The target was the bacterial translation initiation factor Sui1.

Target sequence: MALVYSTDGGRMCPQCRQPQPSCRCAETARQAVRGDGNVRVSRERAGRGGKTVTLVRGLALDETALAALGKRLRSACGAGGALKDGVLEIQGDHVERVLELLAREGHSARRSGG

Starting minibinder sequence: SRRRYRLRYGGRMIEFYIDVDKEDNEIEIEFLDSNGRKVIWYPWNYNNYDSFEDFIEDFLEEEYGESDDMEEFIRRLWELINQ

Structure prediction before any mutation:
């Protein structure tokens, strides 16, 4: 039989070492800014199929702002996409258009990679 | 309040939310992951399984690795989207 009794204090979060009711790690991770502010746009091939994607790295925005910007970019390019680990993906080769759109949004970005 | 789905992939259970935005003709799939938000968006007007499969294969390979049940996962995900 698993333990059915627990004492005060509860479980501790292994990352921040706070009791679980006081832990804010999940909230902090969602609000975290992963980009260094050095915005880069590249054309890359993804997966085993090698489909072309346009990646935007380095945006100093939290996940909510990244998702909102991603939607504007996807809509302008007429494409699907993803947001993963602070990186925006737009399906297809849209480097020039994305650079233009980012500039309109106030993000000075450079082309990187091939 | 959002319905959480679970499907097996590569010996693990993957949990996710699905939202269909009919105004923007877009399917959103948010994969639950402790390391941050992983979201994909797929244009609804592509209602084409082969294009969907190609898109999801790339995502799964990059984020969860290859698995021999990849095709079945994608088929079942497609069914959930179209139910």
């Amino acid at each position: 039989m698993a333990l059915v009794y627990s004492t005060d204090g509860g479980r501790m979060c292994p990352q921040c070492r706070q009791p679980q009711p006081s832990c804010r790690c999940a909230e902090t991770a969602r609000q975290a800014v992963r980009g260094d502010g050095n915005v880069r746009v590249s054309r890359e091939r993804a997966g085993r199929g090698g489909k072309t994607v346009t990646l935007v790295r380095g945006l100093a925005l939290d996940e909510t702002a990244l998702a909102a910007l991603g939607k504007r970019l996807r809509s302008a390019c007429g494409a699907g996409g993803a947001l993963k680990d602070g990186v925006l993906e737009i399906q297809g080769d849209h480097v020039e258009r994305v650079l233009e759109l980012l500039a309109r949004e106030g993000h000075s970005a450079r082309r990187s990679g091939g | 309040s959002r319905r959480r789905y679970r499907l097996r992939y590569g010996g693990r259970m993957i949990e996710f939310y699905i939202d269909v935005d009919k105004e923007d003709n877009e399917i959103e799939i948010e994969f639950l992951d402790s390391n941050g938000r992983k979201v994909i968006w797929y244009p609804w007007n592509y209602n084409n399984y082969d294009s969907f499969e190609d898109f999801i294969e790339d995502f799964l390979e990059e984020e969860y690795g290859e698995s021999d049940d990849m095709e079945e996962f994608i088929r079942r995900l497609w069914e959930l989207i179209n139910q």

Every structure and binding outcome described here was predicted by computation, and none was measured in an experiment.

In round 1, the E26Q variant of the binder lost predicted affinity relative to the starting design. E26, on the binder's third strand, had formed salt bridges with K71 and R74 on a target helix. Glutamine has about the same reach but no charge, so the loss probably reflected the need for an acid opposite this basic pair. The variant could not be placed reliably on the target, and the starting design remained the current lead.

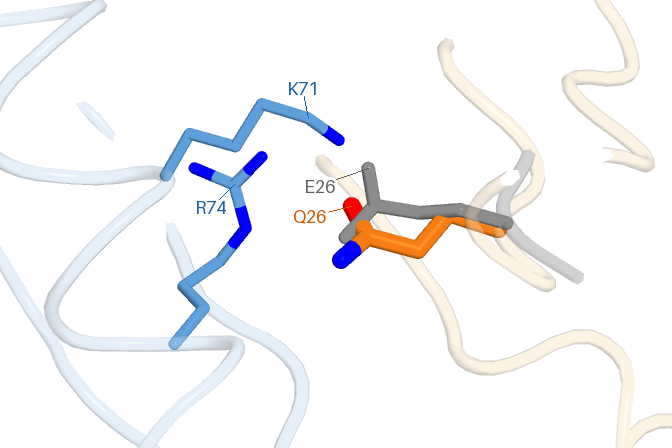
E26Q is shown with the variant laid onto the earlier design's pose, the old side chain in gray, the new one in orange and target K71 and R74 in blue. Here and below, any dashes link polar atoms that lie close in one sampled model; the description keeps to bonds found in a majority of the models.

Round 2 tried D24Q, and the prediction was that it would lose affinity for the target. From a binder loop, D24 had made its own salt bridge to target K71, whereas Q24 found no lasting partner. Binder W41 picked up packing against target A67, but this apparently did not make up for the missing charge pair. The change was dropped.

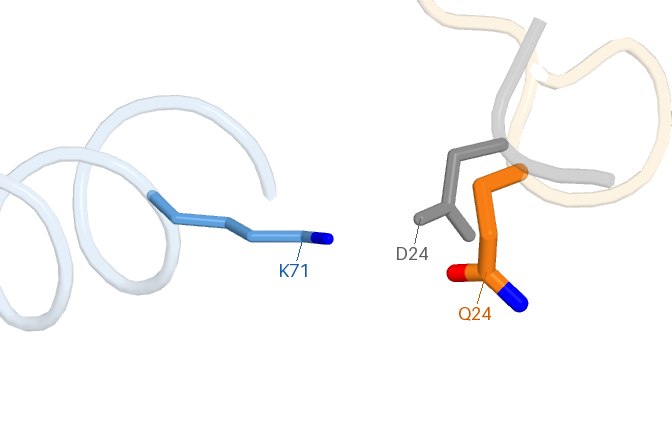
The binder's D24Q change is shown with target K71.

The V39F variant of round 3 was thought to leave the binder less able to bind the target. V39 sat on the fourth strand, its backbone hydrogen-bonded to that of target L83. A bulky ring may have crowded this pairing of strands, although the variant gave no trustworthy pose in which to check that. Valine was retained.

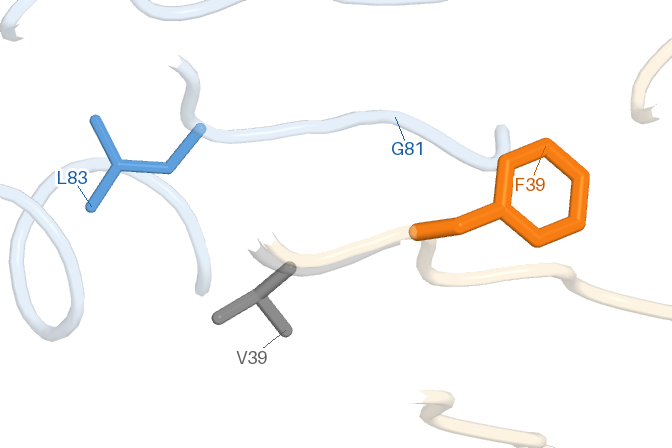
V39F is shown with target G81 and L83, the variant laid onto the earlier design's pose.

Carrying E62P in round 4, the modelled complex appeared about as stable as the current lead. E62, in the binder's first helix, had formed a salt bridge with target K84 while lying near the like charge of target E89. Proline gave up both the attraction and the repulsion, and only grazed target G47.

The binder also moved, losing the backbone bonds from its V39 and W41 to target L83 and G81, along with W41's packing on target R74. In return, binder D33 and R37 formed salt bridges with target K84 and D85, respectively, and binder D24 settled against target K71. The trades seemed to cancel, and the change was not kept.

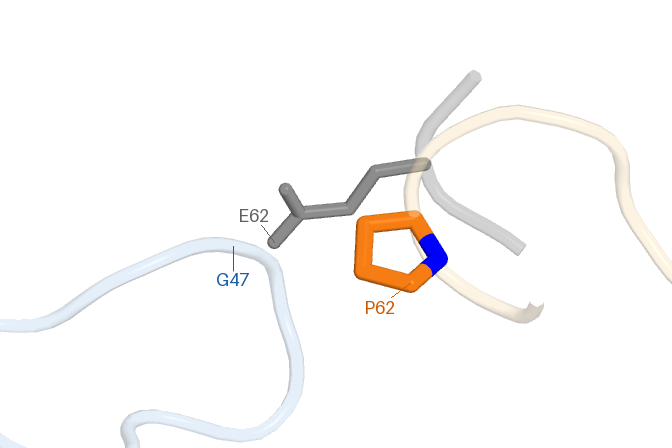
E62P is shown with target G47, the old binder laid onto the new pose.

Round 5 checked E66A in silico, and it looked like a wash. Neither side chain at this binder loop position held a contact with the target, yet the pose shifted. The same two backbone bonds and the W41 packing were lost, while binder R37 and K38 paired with target D85 and E63, and binder V39 leaned on target K84. With no net benefit, the current lead stood.

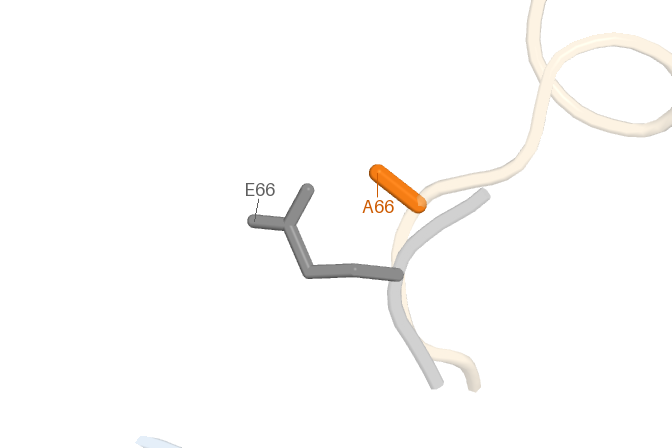
E66A is shown with the old binder laid onto the new pose and no target residue near enough to draw.

In round 6, the D58S variant roughly kept its predicted affinity. D58, in the binder's first helix, had only skimmed target A46, G47, R48 and K51, and the smaller serine rested against A46. The aspartate had no salt bridge in this pose, which may be why its charge was dispensable. The change was not adopted.

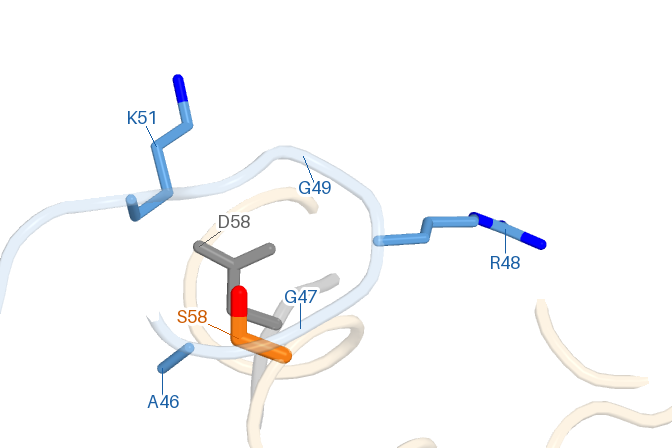
D58S is shown with target A46, G47, R48, G49 and K51.

Round 7 introduced E57Q, which was expected to keep the affinity of the current lead. E57, also in the first helix, had merely brushed target R48, and glutamine made no persistent contact. Binder D24 gained packing against target K71, but that brought no overall advantage, so glutamate stayed.

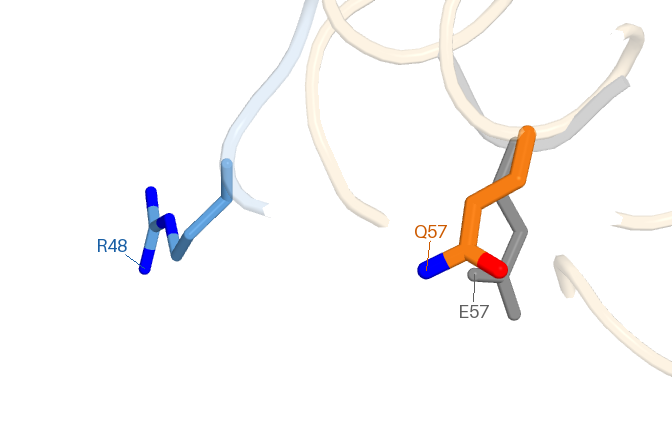
E57Q is shown with target R48.

E57L, in round 8, was predicted to leave the binder about as able to bind as before. Leucine likewise lost the light touch on target R48 and found no surface against which to bury itself. Added hydrophobicity seemed to offer nothing at this edge of the interface, and the variant was set aside.

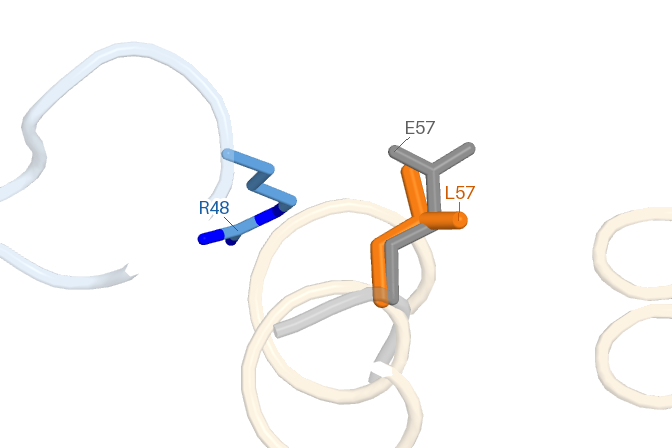
E57L is shown with target R48.

With S34E in round 9, the computed complex appeared as stable as the current lead. S34 lay in a binder loop with no regular target partner, and the longer glutamate just reached target Q15. The new charge formed no salt bridge, which probably explained the lack of effect. Serine was retained.

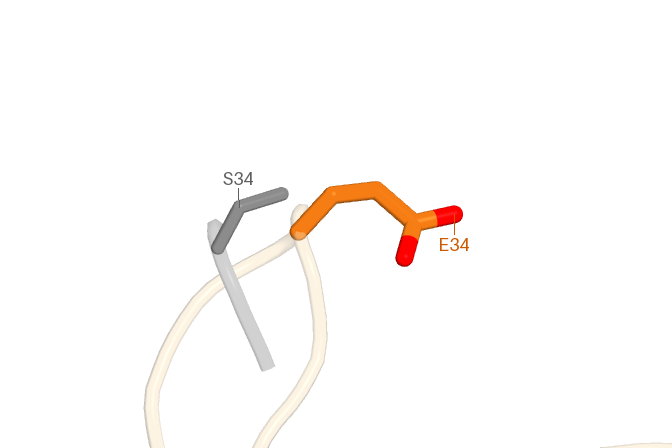
S34E is shown with the old binder laid onto the new pose and no target residue close enough to include.

Checked in silico in round 10, E57A looked like neither an upgrade nor a downgrade. Alanine, like glutamate, made only glancing contact with target R48. Nearby, binder D54 traded packing on target K51 for a salt bridge with R48, and binder R37 and W41 came to rest against target R30 and A67. D54 may have covered for the missing acid, though the glutamine and leucine variants had managed without such help. The current lead was unchanged.

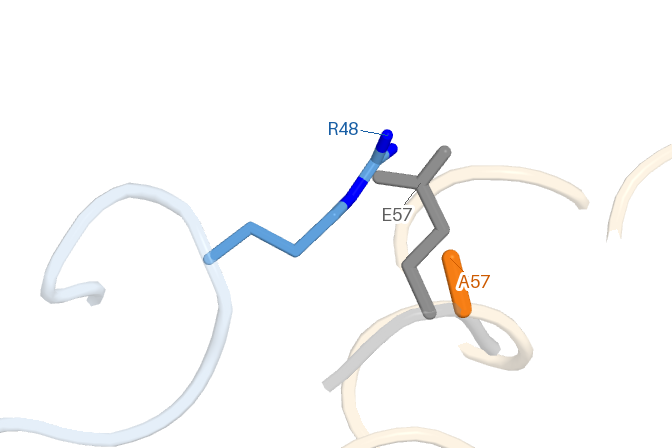
E57A is shown with target R48.

The Y46R variant of round 11 held on to its modelled affinity. The tyrosine, in a binder loop, had lightly touched target G78, and arginine found no stable contact. Binder R37 gained a salt bridge with target E63, while the binder's own F59 and E63 stopped packing against target K84. These effects may have offset one another, and the change went no further.

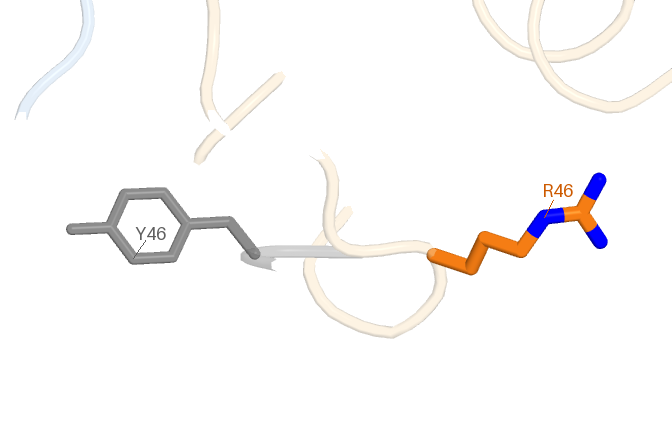
Y46R is shown with the old binder laid onto the new pose and no target residue within drawing range.

For N35F in round 12, the prediction was that affinity would stay about level. N35, in a binder loop, had made a backbone hydrogen bond to target R34, and phenylalanine lay against target Q15 instead. Binder R37 also ended up near the like charge of target R30. The new packing plausibly did no more than pay for those costs, and asparagine stayed.

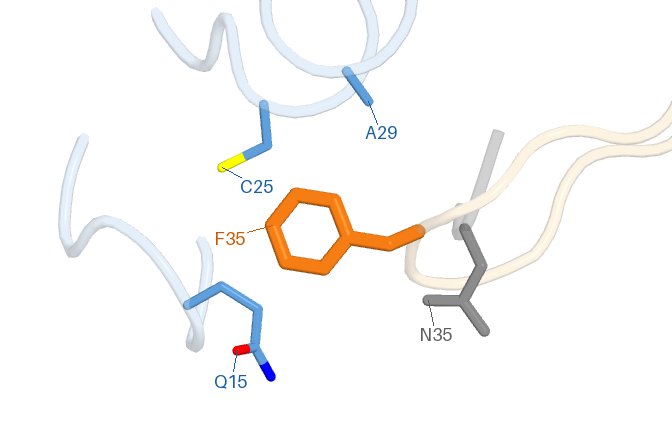
N35F is shown with target Q15, C25 and A29.

M70D, in round 13, was computed to leave the binder just as able to bind. M70, in the second helix, had not engaged the target. Aspartate came within grazing distance of target R48 without forming a salt bridge, and binder R37 again approached target R30. An acid merely in the vicinity of an arginine was apparently not enough, and the starting design was still the current lead.

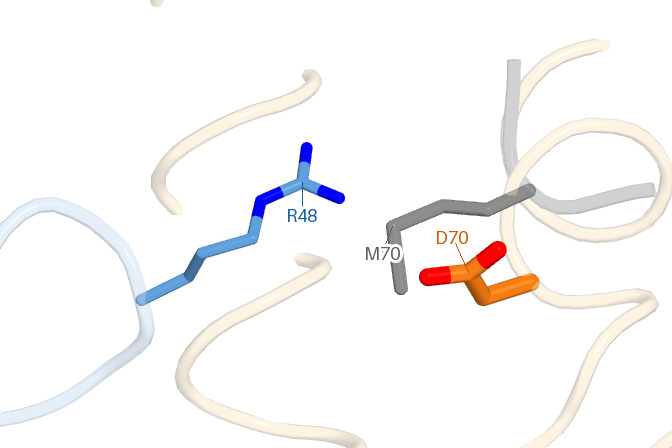
M70D is shown with target R48.

Carrying F55E in round 14, the modelled complex appeared far more stable than the current lead. F55, in the binder's first helix, had packed against target Q91, whereas glutamate held no consistent contact and the binder changed pose. Binder D24 gained packing on target K71, and binder R37 and K38 formed salt bridges with target D85 and E63. Lost were the bridge from binder E26 to target K71, the backbone bond from binder V39 to target L83, and the packing of binder W41 on target R74.

Replacing the ring with an acid may have let the binder sit more comfortably on this largely basic surface. However, E66A had produced several of the same contact swaps without benefit, so the contacts did not explain the size of the gain. The F55E variant became the current lead.

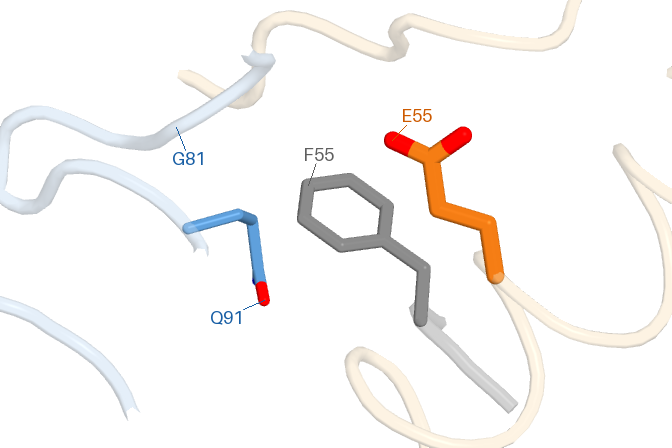
F55E is shown with target G81 and Q91.

Round 15 checked E57N in silico on top of F55E, and it looked like a downgrade. Neither residue had a settled target contact, and the only difference elsewhere, binder E62 no longer lying near the like charge of target E89, did not account for a loss. Asparagine suits helices less well than the glutamine, leucine and alanine tolerated here earlier, so it may have weakened the first helix. That reading was tentative, because those variants had been made before F55E. The change was dropped.

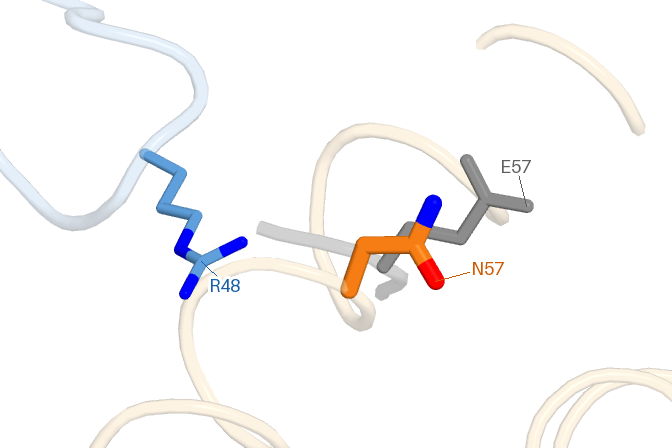
E57N is shown with target R48.

In round 16, the V39I variant kept about the same predicted affinity. Valine and isoleucine both lay against target K84 from the binder's fourth strand. Both are beta-branched and well suited to strands, which may be why isoleucine was tolerated where phenylalanine, in the starting design, had not been. The extra carbon added no evident benefit, and valine stayed.

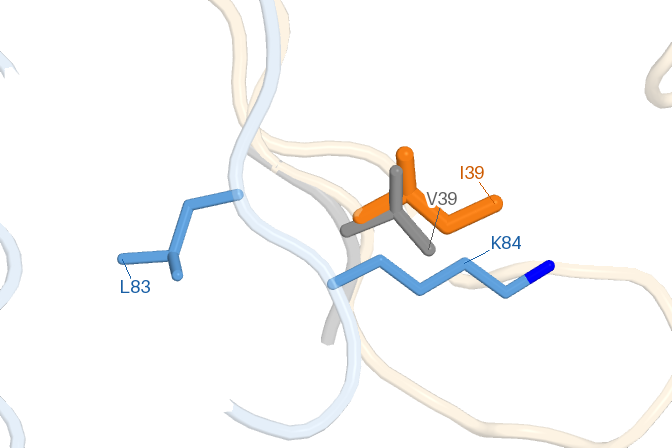
V39I is shown with target L83 and K84.

Round 17 introduced F59Q, which was predicted to gain affinity for the target. In the current lead, F59 in the first helix no longer had a firm target contact, whereas glutamine hydrogen-bonded to target K84. The pose shifted again, and binder W44 gained a hydrogen bond to the backbone of target G78. An amide able to accept a bond from lysine probably suited this polar spot better than an idle ring. The change was kept.

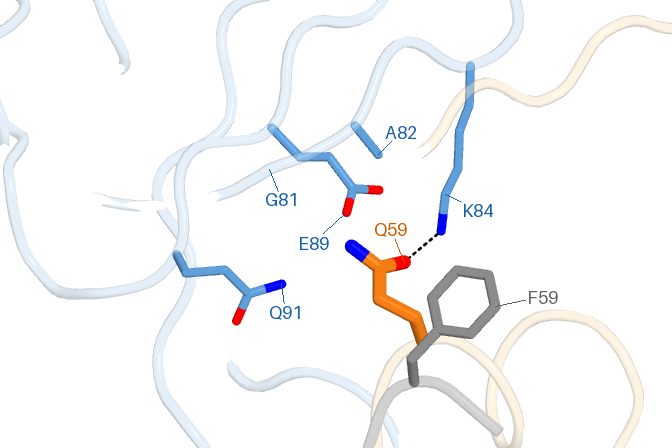
F59Q is shown with target G81, A82, K84, E89 and Q91.

The best design overall carried F55E and F59Q. It was predicted to bind far better than the starting design, and its interface was modelled with confidence.

Final minibinder sequence: SRRRYRLRYGGRMIEFYIDVDKEDNEIEIEFLDSNGRKVIWYPWNYNNYDSFEDEIEDQLEEEYGESDDMEEFIRRLWELINQ

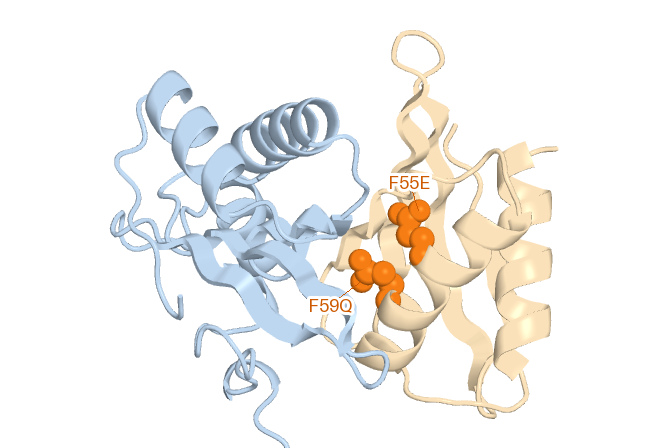
The whole final complex is shown with the target in pale blue, the binder in pale orange and the side chains that differ from the start as orange spheres.

The predictions favored a binder that paired a strand with the target and surrounded it with complementary charges. In the final model, binder I40 and Y42 made the backbone bonds to target L83 and G81, one residue along from the original V39 and W41. Aromatic side chains covered the adjoining glycine-rich stretch, with binder Y42 against target R74, G81 and A82, and binder W44 over target G78 to G80. Binder position 39, against target K84, suited valine or isoleucine.

Acids were favored opposite the target's basic helix, where binder D21, D24 and E26 all formed salt bridges with K71, and E26 also with R74. Along the binder's first helix, D54 and D58 paired with target K51, E61 with target R48, and E63 with target K84. Basic binder residues R37 and K38 met target D85 and E63. Many of these pairs were seen in the models but never probed by a change.

The gains came from replacing two phenylalanines in the binder's first helix with polar residues, glutamate at 55 and a hydrogen-bonding glutamine at 59. In the designs where each was tried, the predictions argued against neutralizing binder D24 or E26, placing a bulky ring at 39, or putting asparagine at 57.